The target is a DUF5678 domain-containing protein from Alphaproteobacteria, possibly a single domain of a longer protein. Its site spans two helical faces, an exposed strand edge and nearby loops.

Target sequence: MDIEREKREVDRNYGVFMPRLAEFLPDHRDQWALMRDGEVLGFYEKPGEAIDEARSRFADEIFSLQEVTDERIDLGFYSHVAIH

Starting binder sequence: NEGEVEVLVFQIEIELEDPKGNPIRIYMRFVVTIKGDEVTIEAVVEVSHKGVTLVRTFYVRGKAKDFKKVVDKAVEEAFKKAKKSIKELLAAQ

The predicted pose of the binder on its target:
Amino acid sequence: MDIEREKREVDRNYGVFMPRLAEFLPDHRDQWALMRDGEVLGFYEKPGEAIDEARSRFADEIFSLQEVTDERIDLGFYSHVAIH
Amino acid sequence: NEGEVEVLVFQIEIELEDPKGNPIRIYMRFVVTIKGDEVTIEAVVEVSHKGVTLVRTFYVRGKAKDFKKVVDKAVEEAFKKAKKSIKELLAAQ
């Protein structure tokens, strides 16, 4: 599998997801968005549920996951990018 | 017997900032292999900051009946590895 192509695909999915994060937060906070080919396929409580669903529909597909959160990763002195 | 083999790839990307506003980029790649009743996940965690990249690789294994738990464990461990890499990158400066 071409790793560079895979990275471009996750970058694309991330670029689609992040501008819409504020839209997703009211209903999907702390859930996981399953993404493929620039589209949000669904929201799930845990990564395993999202990937189990992806597995049941498609073998050999490339997916990405995005946590629906605006919380900082707690490192004591780091912050997330602000969401407007 | 060699039974069927199923492979699935998924990825997670996270962008953060250090206290001075410099980007920290986290990239995770998970290769899930299911063969018979066994699941193996190979995880690669890349963390980049100010032109330096640290890469960690690990494996999580389990039974196919526990598929969702194996995936959850791999993702949890990947976040732990990413936090460790971020701390190491900043301590080296």

This 93-residue minibinder paired its first strand with the backbone of target Phe63 and Leu65. Its sheet met the target helix bearing Glu6, Lys7 and Val10, while its own helix ran from target Arg55 to the loop around Leu75. All structures and binding changes described here were computed, not measured. Each candidate made one replacement in the best design so far and was compared with it.

## Candidate 1: position 17

The first replacement was glutamate 17 to asparagine, at a first-strand position with no steady target contact. The variant was predicted to bind about as well as the start, which was retained. Asn17 made a backbone hydrogen bond to target Tyr78, apparently of little value.

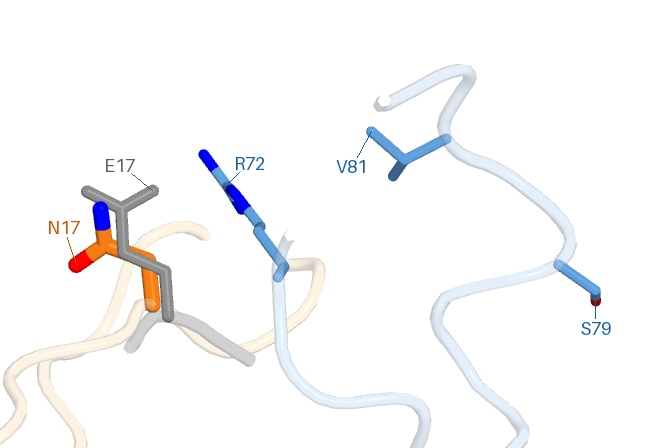
Glutamate 17 to asparagine near target Arg72, Ser79 and Val81, with the old side chain gray, the new one orange and target residues blue. The close-ups each come from a single predicted structure, whose polar contacts are dashed; the discussion ignores those that don't recur across predictions.

## Candidate 2: position 67

Phenylalanine 67 to isoleucine changed a binder helix residue lying against target Ile51, Asp52 and Arg55. The predicted call was worse, and the start was kept. Ile67 only grazed Asp52 and Arg55, and several first-strand contacts disappeared. The branched side chain may have fitted poorly, although lost bulk alone need not be the cause.

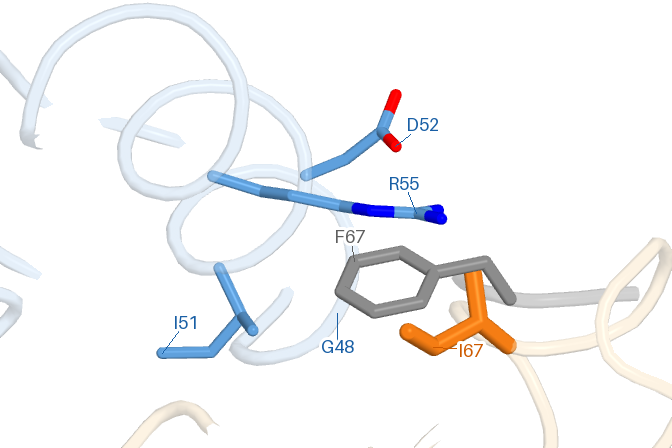
Phenylalanine 67 to isoleucine, with target Ile51, Asp52 and Arg55.

## Candidate 3: position 13

Glutamate 13 to phenylalanine altered a first-strand residue that touched target Asp11 and Tyr14 and made a backbone hydrogen bond to Gln66. Calculations indicated that it favored complex formation, and it became the best design so far. Phe13 rested on target Val10 and Tyr14, and binder Tyr27 gained a hydrogen bond to Asp11. Removing a negative charge beside Asp11 while covering a nonpolar patch probably explained the gain.

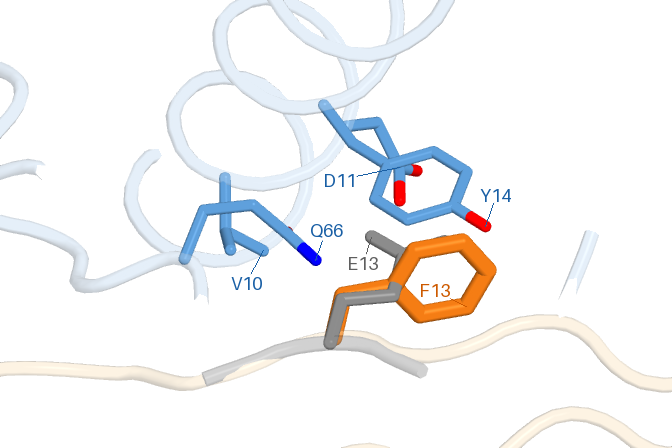
Glutamate 13 to phenylalanine, with target Val10, Asp11, Tyr14 and Gln66.

## Candidate 4: position 13

Phenylalanine 13 to methionine exchanged the ring on target Val10 and Tyr14 for a flexible chain. Its modelled influence on binding was neutral, so Phe13 stayed. Met13 touched target Asp11 and Tyr14, suggesting that an uncharged side chain could serve here without being aromatic.

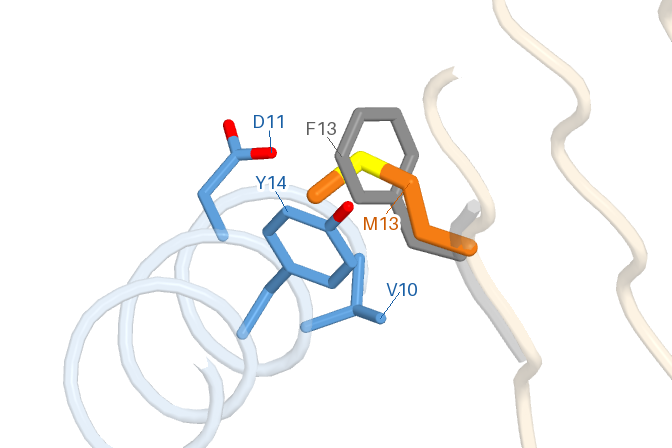
Phenylalanine 13 to methionine, with target Val10, Asp11 and Tyr14.

## Candidate 5: position 19

Proline 19 to leucine changed a binder loop residue that by then had no steady target contact. The complex was predicted to hold as before, and proline remained. Leu19 reached target His80, a contact probably too peripheral to matter.

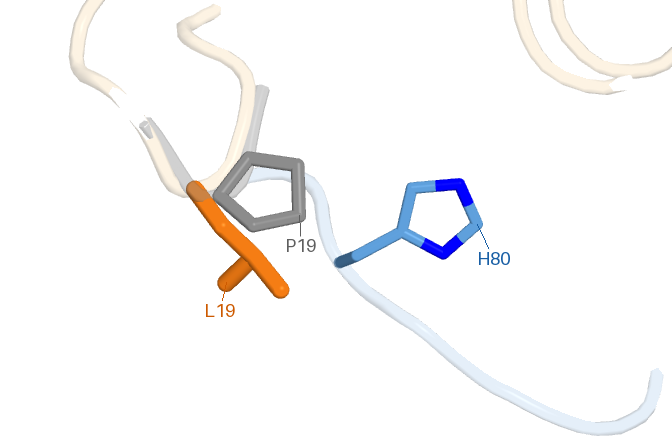
Proline 19 to leucine, with target His80.

## Candidate 6: position 46

Glutamate 46 to methionine replaced a residue in the binder's third strand that formed a salt bridge with target Lys7. Predicted affinity fell sharply, and the replacement was dropped. Met46 made no steady target contact, and binder Phe13 lost touch with Val10. Leaving Lys7 without its opposite charge was the likely cost.

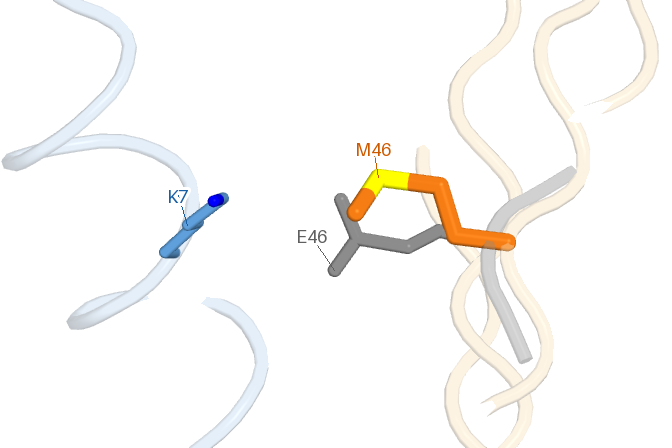
Glutamate 46 to methionine, with target Lys7.

## Candidate 7: position 29

Arginine 29 to lysine altered a second-strand residue that touched target Ile3 and formed a salt bridge with target Glu6. Versus the best design so far, the variant was expected to bind equally well, and arginine stayed. Lys29 left Ile3 but kept the bridge, so either positive side chain seemed adequate.

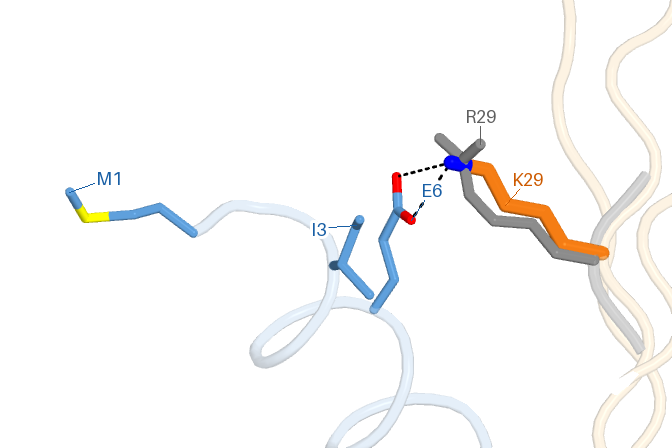
Arginine 29 to lysine, with target Met1, Ile3 and Glu6.

## Candidate 8: position 68

Lysine 68 to serine shortened a binder helix residue lying across target Gly48, Glu49 and Asp52. The computed call was no difference, and lysine was kept. Ser68 touched only Gly48, hydrogen-bonding to its backbone. The charge near the two acids was apparently dispensable.

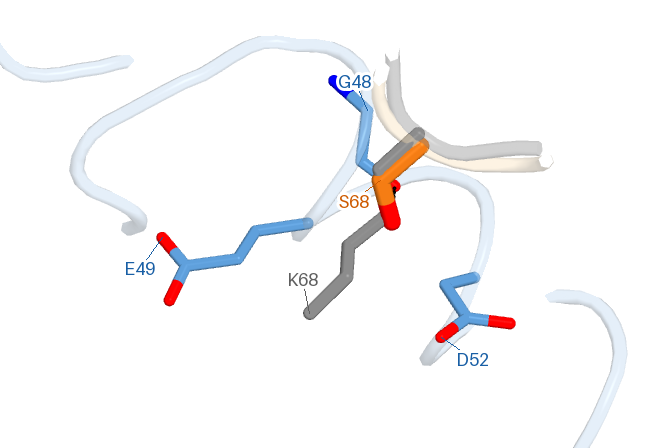
Lysine 68 to serine, with target Gly48, Glu49 and Asp52.

## Candidate 9: position 87

Lysine 87 to tyrosine changed a binder helix residue that lay against target Leu75 and hydrogen-bonded to its backbone. Calculations indicated no real effect on complex formation, and lysine remained. Tyr87 preserved the hydrogen bond but lost the packing, which seemed to count for little.

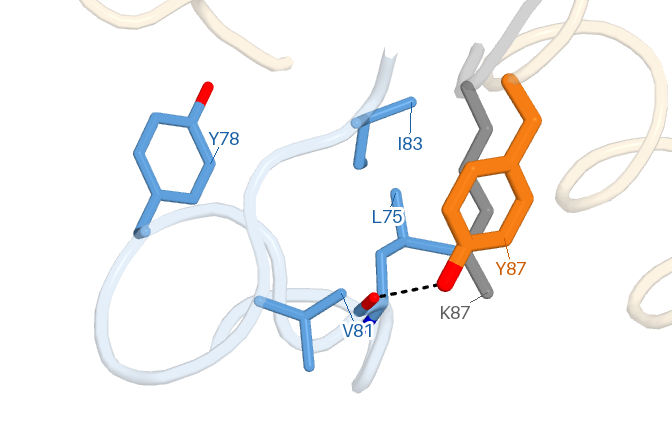
Lysine 87 to tyrosine, with target Leu75, Tyr78, Val81 and Ile83.

## Candidate 10: position 11

Glutamine 11 to tryptophan enlarged a first-strand residue that touched target Glu6 and Val10, hydrogen-bonded to the Glu6 backbone and paired with Phe63 and Leu65. It was predicted to favor binding and was carried forward alongside Phe13. Trp11 kept its strand pairing, hydrogen-bonded to Glu6 and spread over Ile3, Glu6, Lys7 and Val10. Broader coverage of this target helix probably outweighed losses nearby, including the backbone bond from binder Val9 to Phe63.

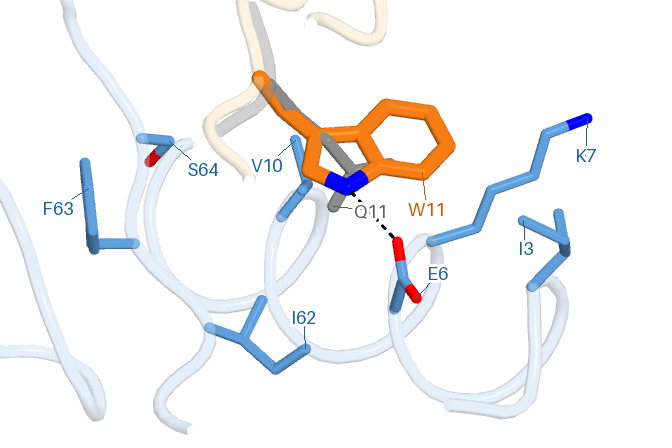
Glutamine 11 to tryptophan, with target Ile3, Glu6, Lys7, Val10 and Phe63.

## Candidate 11: position 6

Glutamate 6 to tyrosine, in the binder's first strand, replaced a salt-bridge partner of target Arg55. The modelled complex was about as strong as before, and glutamate stayed. Tyr6 leaned on Arg55 and hydrogen-bonded to the backbone of target Phe58, perhaps offsetting the lost bridge.

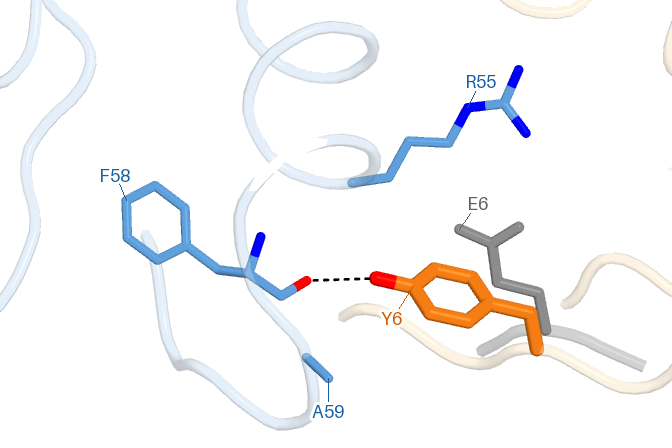
Binder glutamate 6 to tyrosine, with target Arg55, Phe58 and Ala59.

## Candidate 12: position 86

Isoleucine 86 to valine trimmed a binder helix residue resting on target Leu75. Predicted affinity was maintained, and isoleucine was retained. Val86 still reached Leu75, so the extra carbon appeared unnecessary.

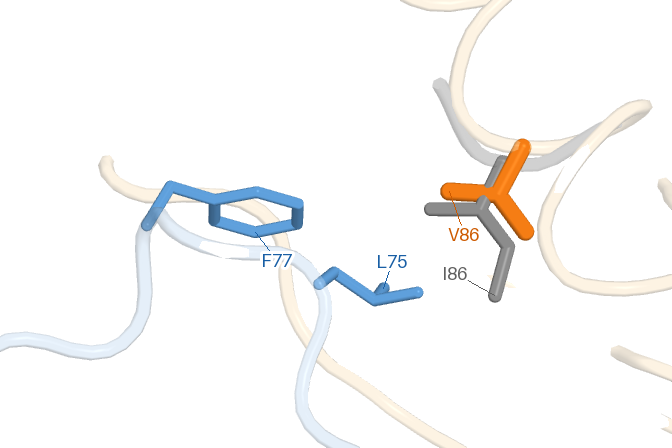
Isoleucine 86 to valine, with target Leu75 and Phe77.

## Candidate 13: position 13

Phenylalanine 13 to tyrosine added a hydroxyl to the binder ring on target Val10 and Tyr14. The variant was expected to be an equally good binder, and phenylalanine stayed. Tyr13 made the same contacts, and its hydroxyl found no steady partner.

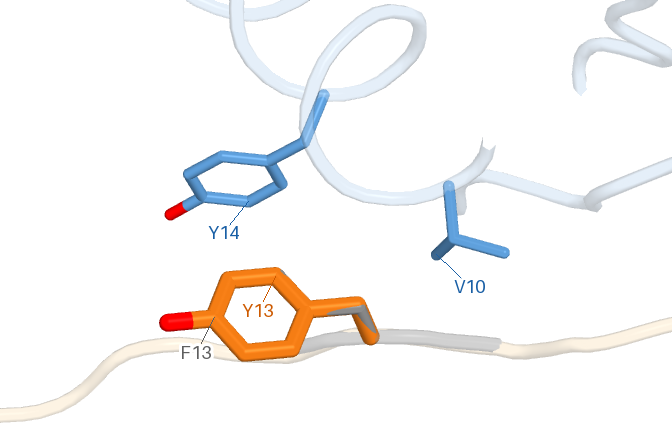
Phenylalanine 13 to tyrosine, with target Val10 and Tyr14.

## Candidate 14: position 68

Lysine 68 to asparagine revisited the binder residue spanning target Gly48, Glu49 and Asp52. The predicted call was no difference, and lysine remained. Like serine, Asn68 touched only Gly48, again suggesting that contact with the acids was optional.

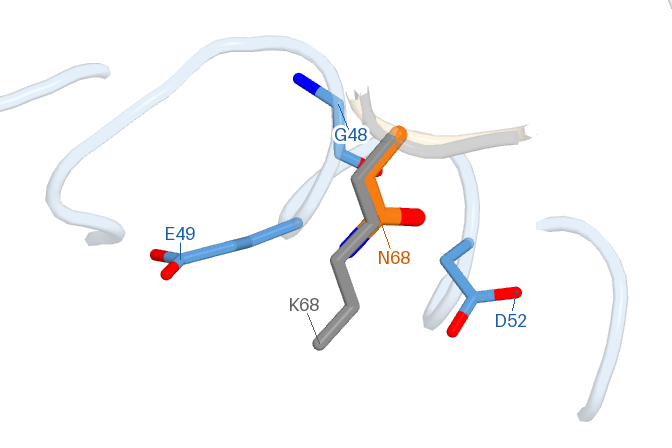
Lysine 68 to asparagine, with target Gly48, Glu49 and Asp52.

## Candidate 15: position 15

Glutamate 15 to leucine changed a first-strand residue that touched target Tyr14 and made a backbone hydrogen bond to it. Calculations put complex formation about level, so glutamate was kept. Leu15 still touched Tyr14 but lost that bond, while binder Val9 regained its pairing with Phe63, possibly an even trade.

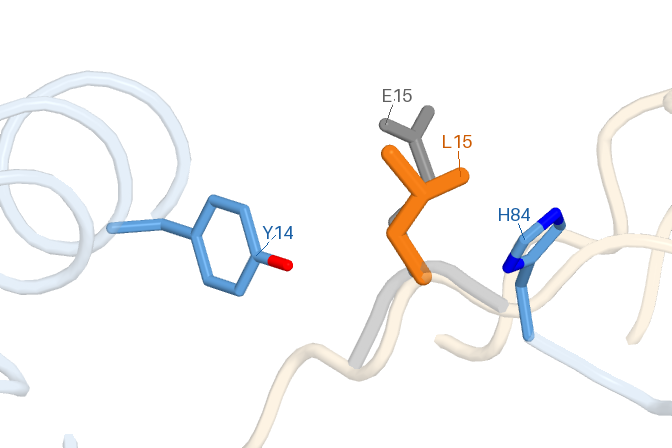
Glutamate 15 to leucine, with target Tyr14 and His84.

## Candidate 16: position 26

Isoleucine 26 to arginine put a charge on a second-strand position that only brushed target Ile73. The predicted influence on binding was neutral, and isoleucine stayed. Arg26 made no steady contact, and binder Ile14 and Leu16 lost touch with Ile73. Why those losses were tolerated was unclear.

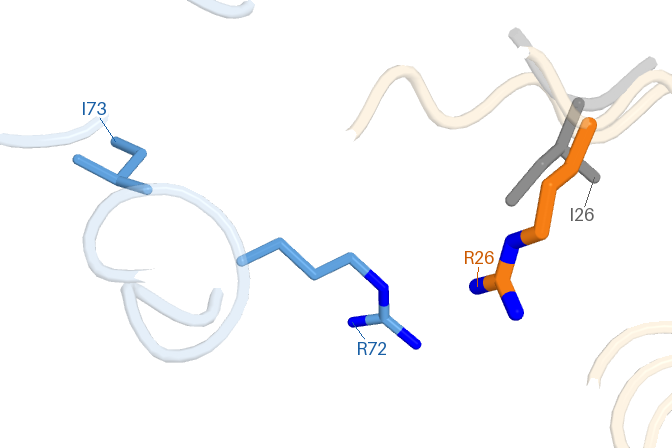
Isoleucine 26 to arginine, with target Arg72 and Ile73.

## Candidate 17: position 18

Aspartate 18 to valine altered a first-strand residue with no steady target contact. The complex was computed to hold as before, and aspartate remained. Val18 met target Val81, but this small nonpolar contact at the rim seemed to add little.

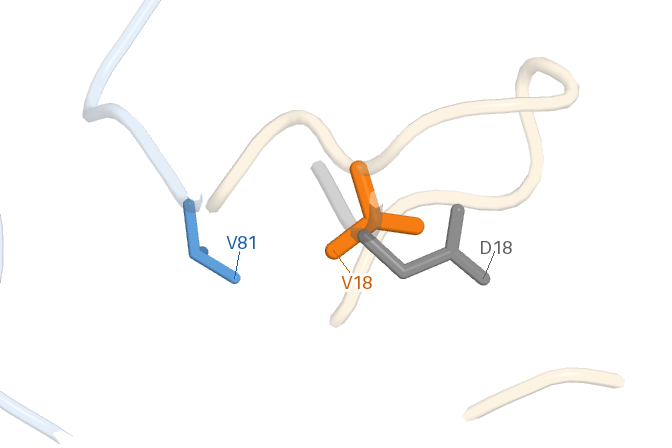
Aspartate 18 to valine, with target Val81.

## Candidate 18: position 67

Phenylalanine 67 to aspartate replaced the binder ring on target Ile51, Asp52 and Arg55 with a small acid. Predicted affinity was maintained, and phenylalanine was kept. Asp67 sat close to the like charge of Asp52 but formed a salt bridge with Arg55. That bridge, unavailable to isoleucine, may have made up for the lost packing, though the two replacements were tested in different designs.

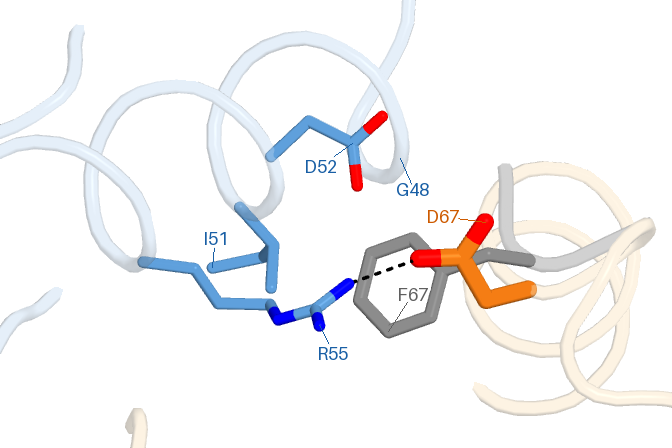
Phenylalanine 67 to aspartate, with target Ile51, Asp52 and Arg55.

## Candidate 19: position 86

Isoleucine 86 to phenylalanine enlarged the binder helix residue on target Leu75. The variant was predicted to bind about equally well and was not adopted. Phe86 reached both Leu75 and Phe77. Together with the valine result, this suggested that size mattered little here.

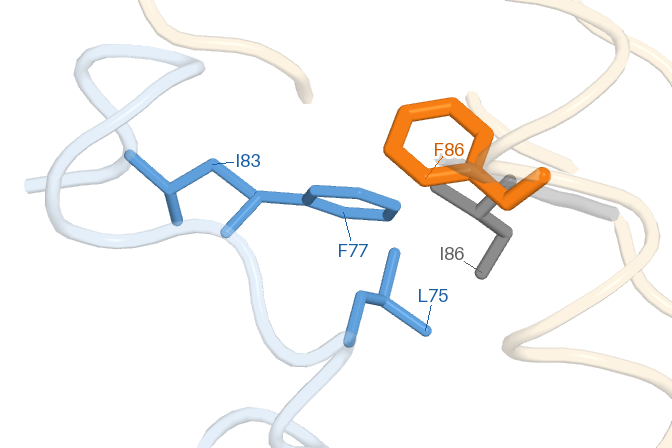
Isoleucine 86 to phenylalanine, with target Leu75, Phe77 and Ile83.

## The resulting design

The overall best was candidate 10, combining glutamate 13 to phenylalanine with glutamine 11 to tryptophan. It was predicted to bind far better than the start, with a confidently modelled interface.

Final binder sequence: NEGEVEVLVFWIFIELEDPKGNPIRIYMRFVVTIKGDEVTIEAVVEVSHKGVTLVRTFYVRGKAKDFKKVVDKAVEEAFKKAKKSIKELLAAQ

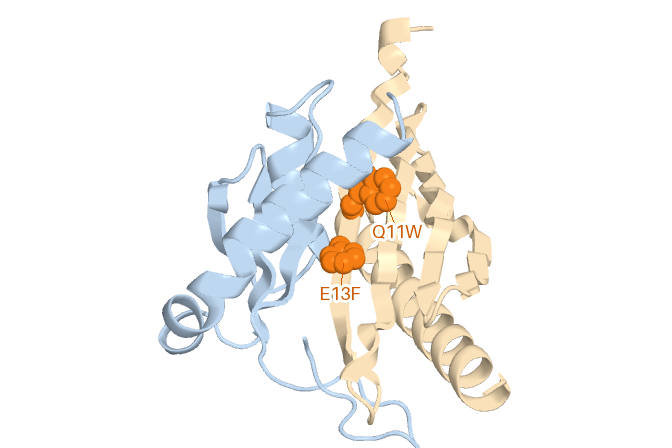
The whole final complex, with the target pale blue, the binder pale orange and the side chains that differ from the start as orange spheres.

## What the target wants

The predictions favored covering the target helix from Ile3 to Tyr14. That meant tryptophan at binder position 11 and an uncharged, sizeable side chain at 13, where phenylalanine, methionine and tyrosine performed alike. They also favored glutamate at binder position 46, opposite target Lys7. At binder position 29, either arginine or lysine paired with target Glu6.

Beneath these contacts lay the strand pairing with target Phe63 and Leu65, and nonpolar packing by binder Leu8, Phe10 and Val71 around target Ile51. Those three side chains were never varied, so their importance was inferred only from the structures. Binder position 67 accepted either a ring or an acid facing target Arg55.

The predictions argued against glutamate at binder position 13 beside target Asp11, isoleucine at 67 and, most strongly, giving up the salt bridge to Lys7. The replacements tried at binder positions 6, 15, 17, 18, 19, 26, 68, 86 and 87 left predicted binding about the same, even when they added contacts.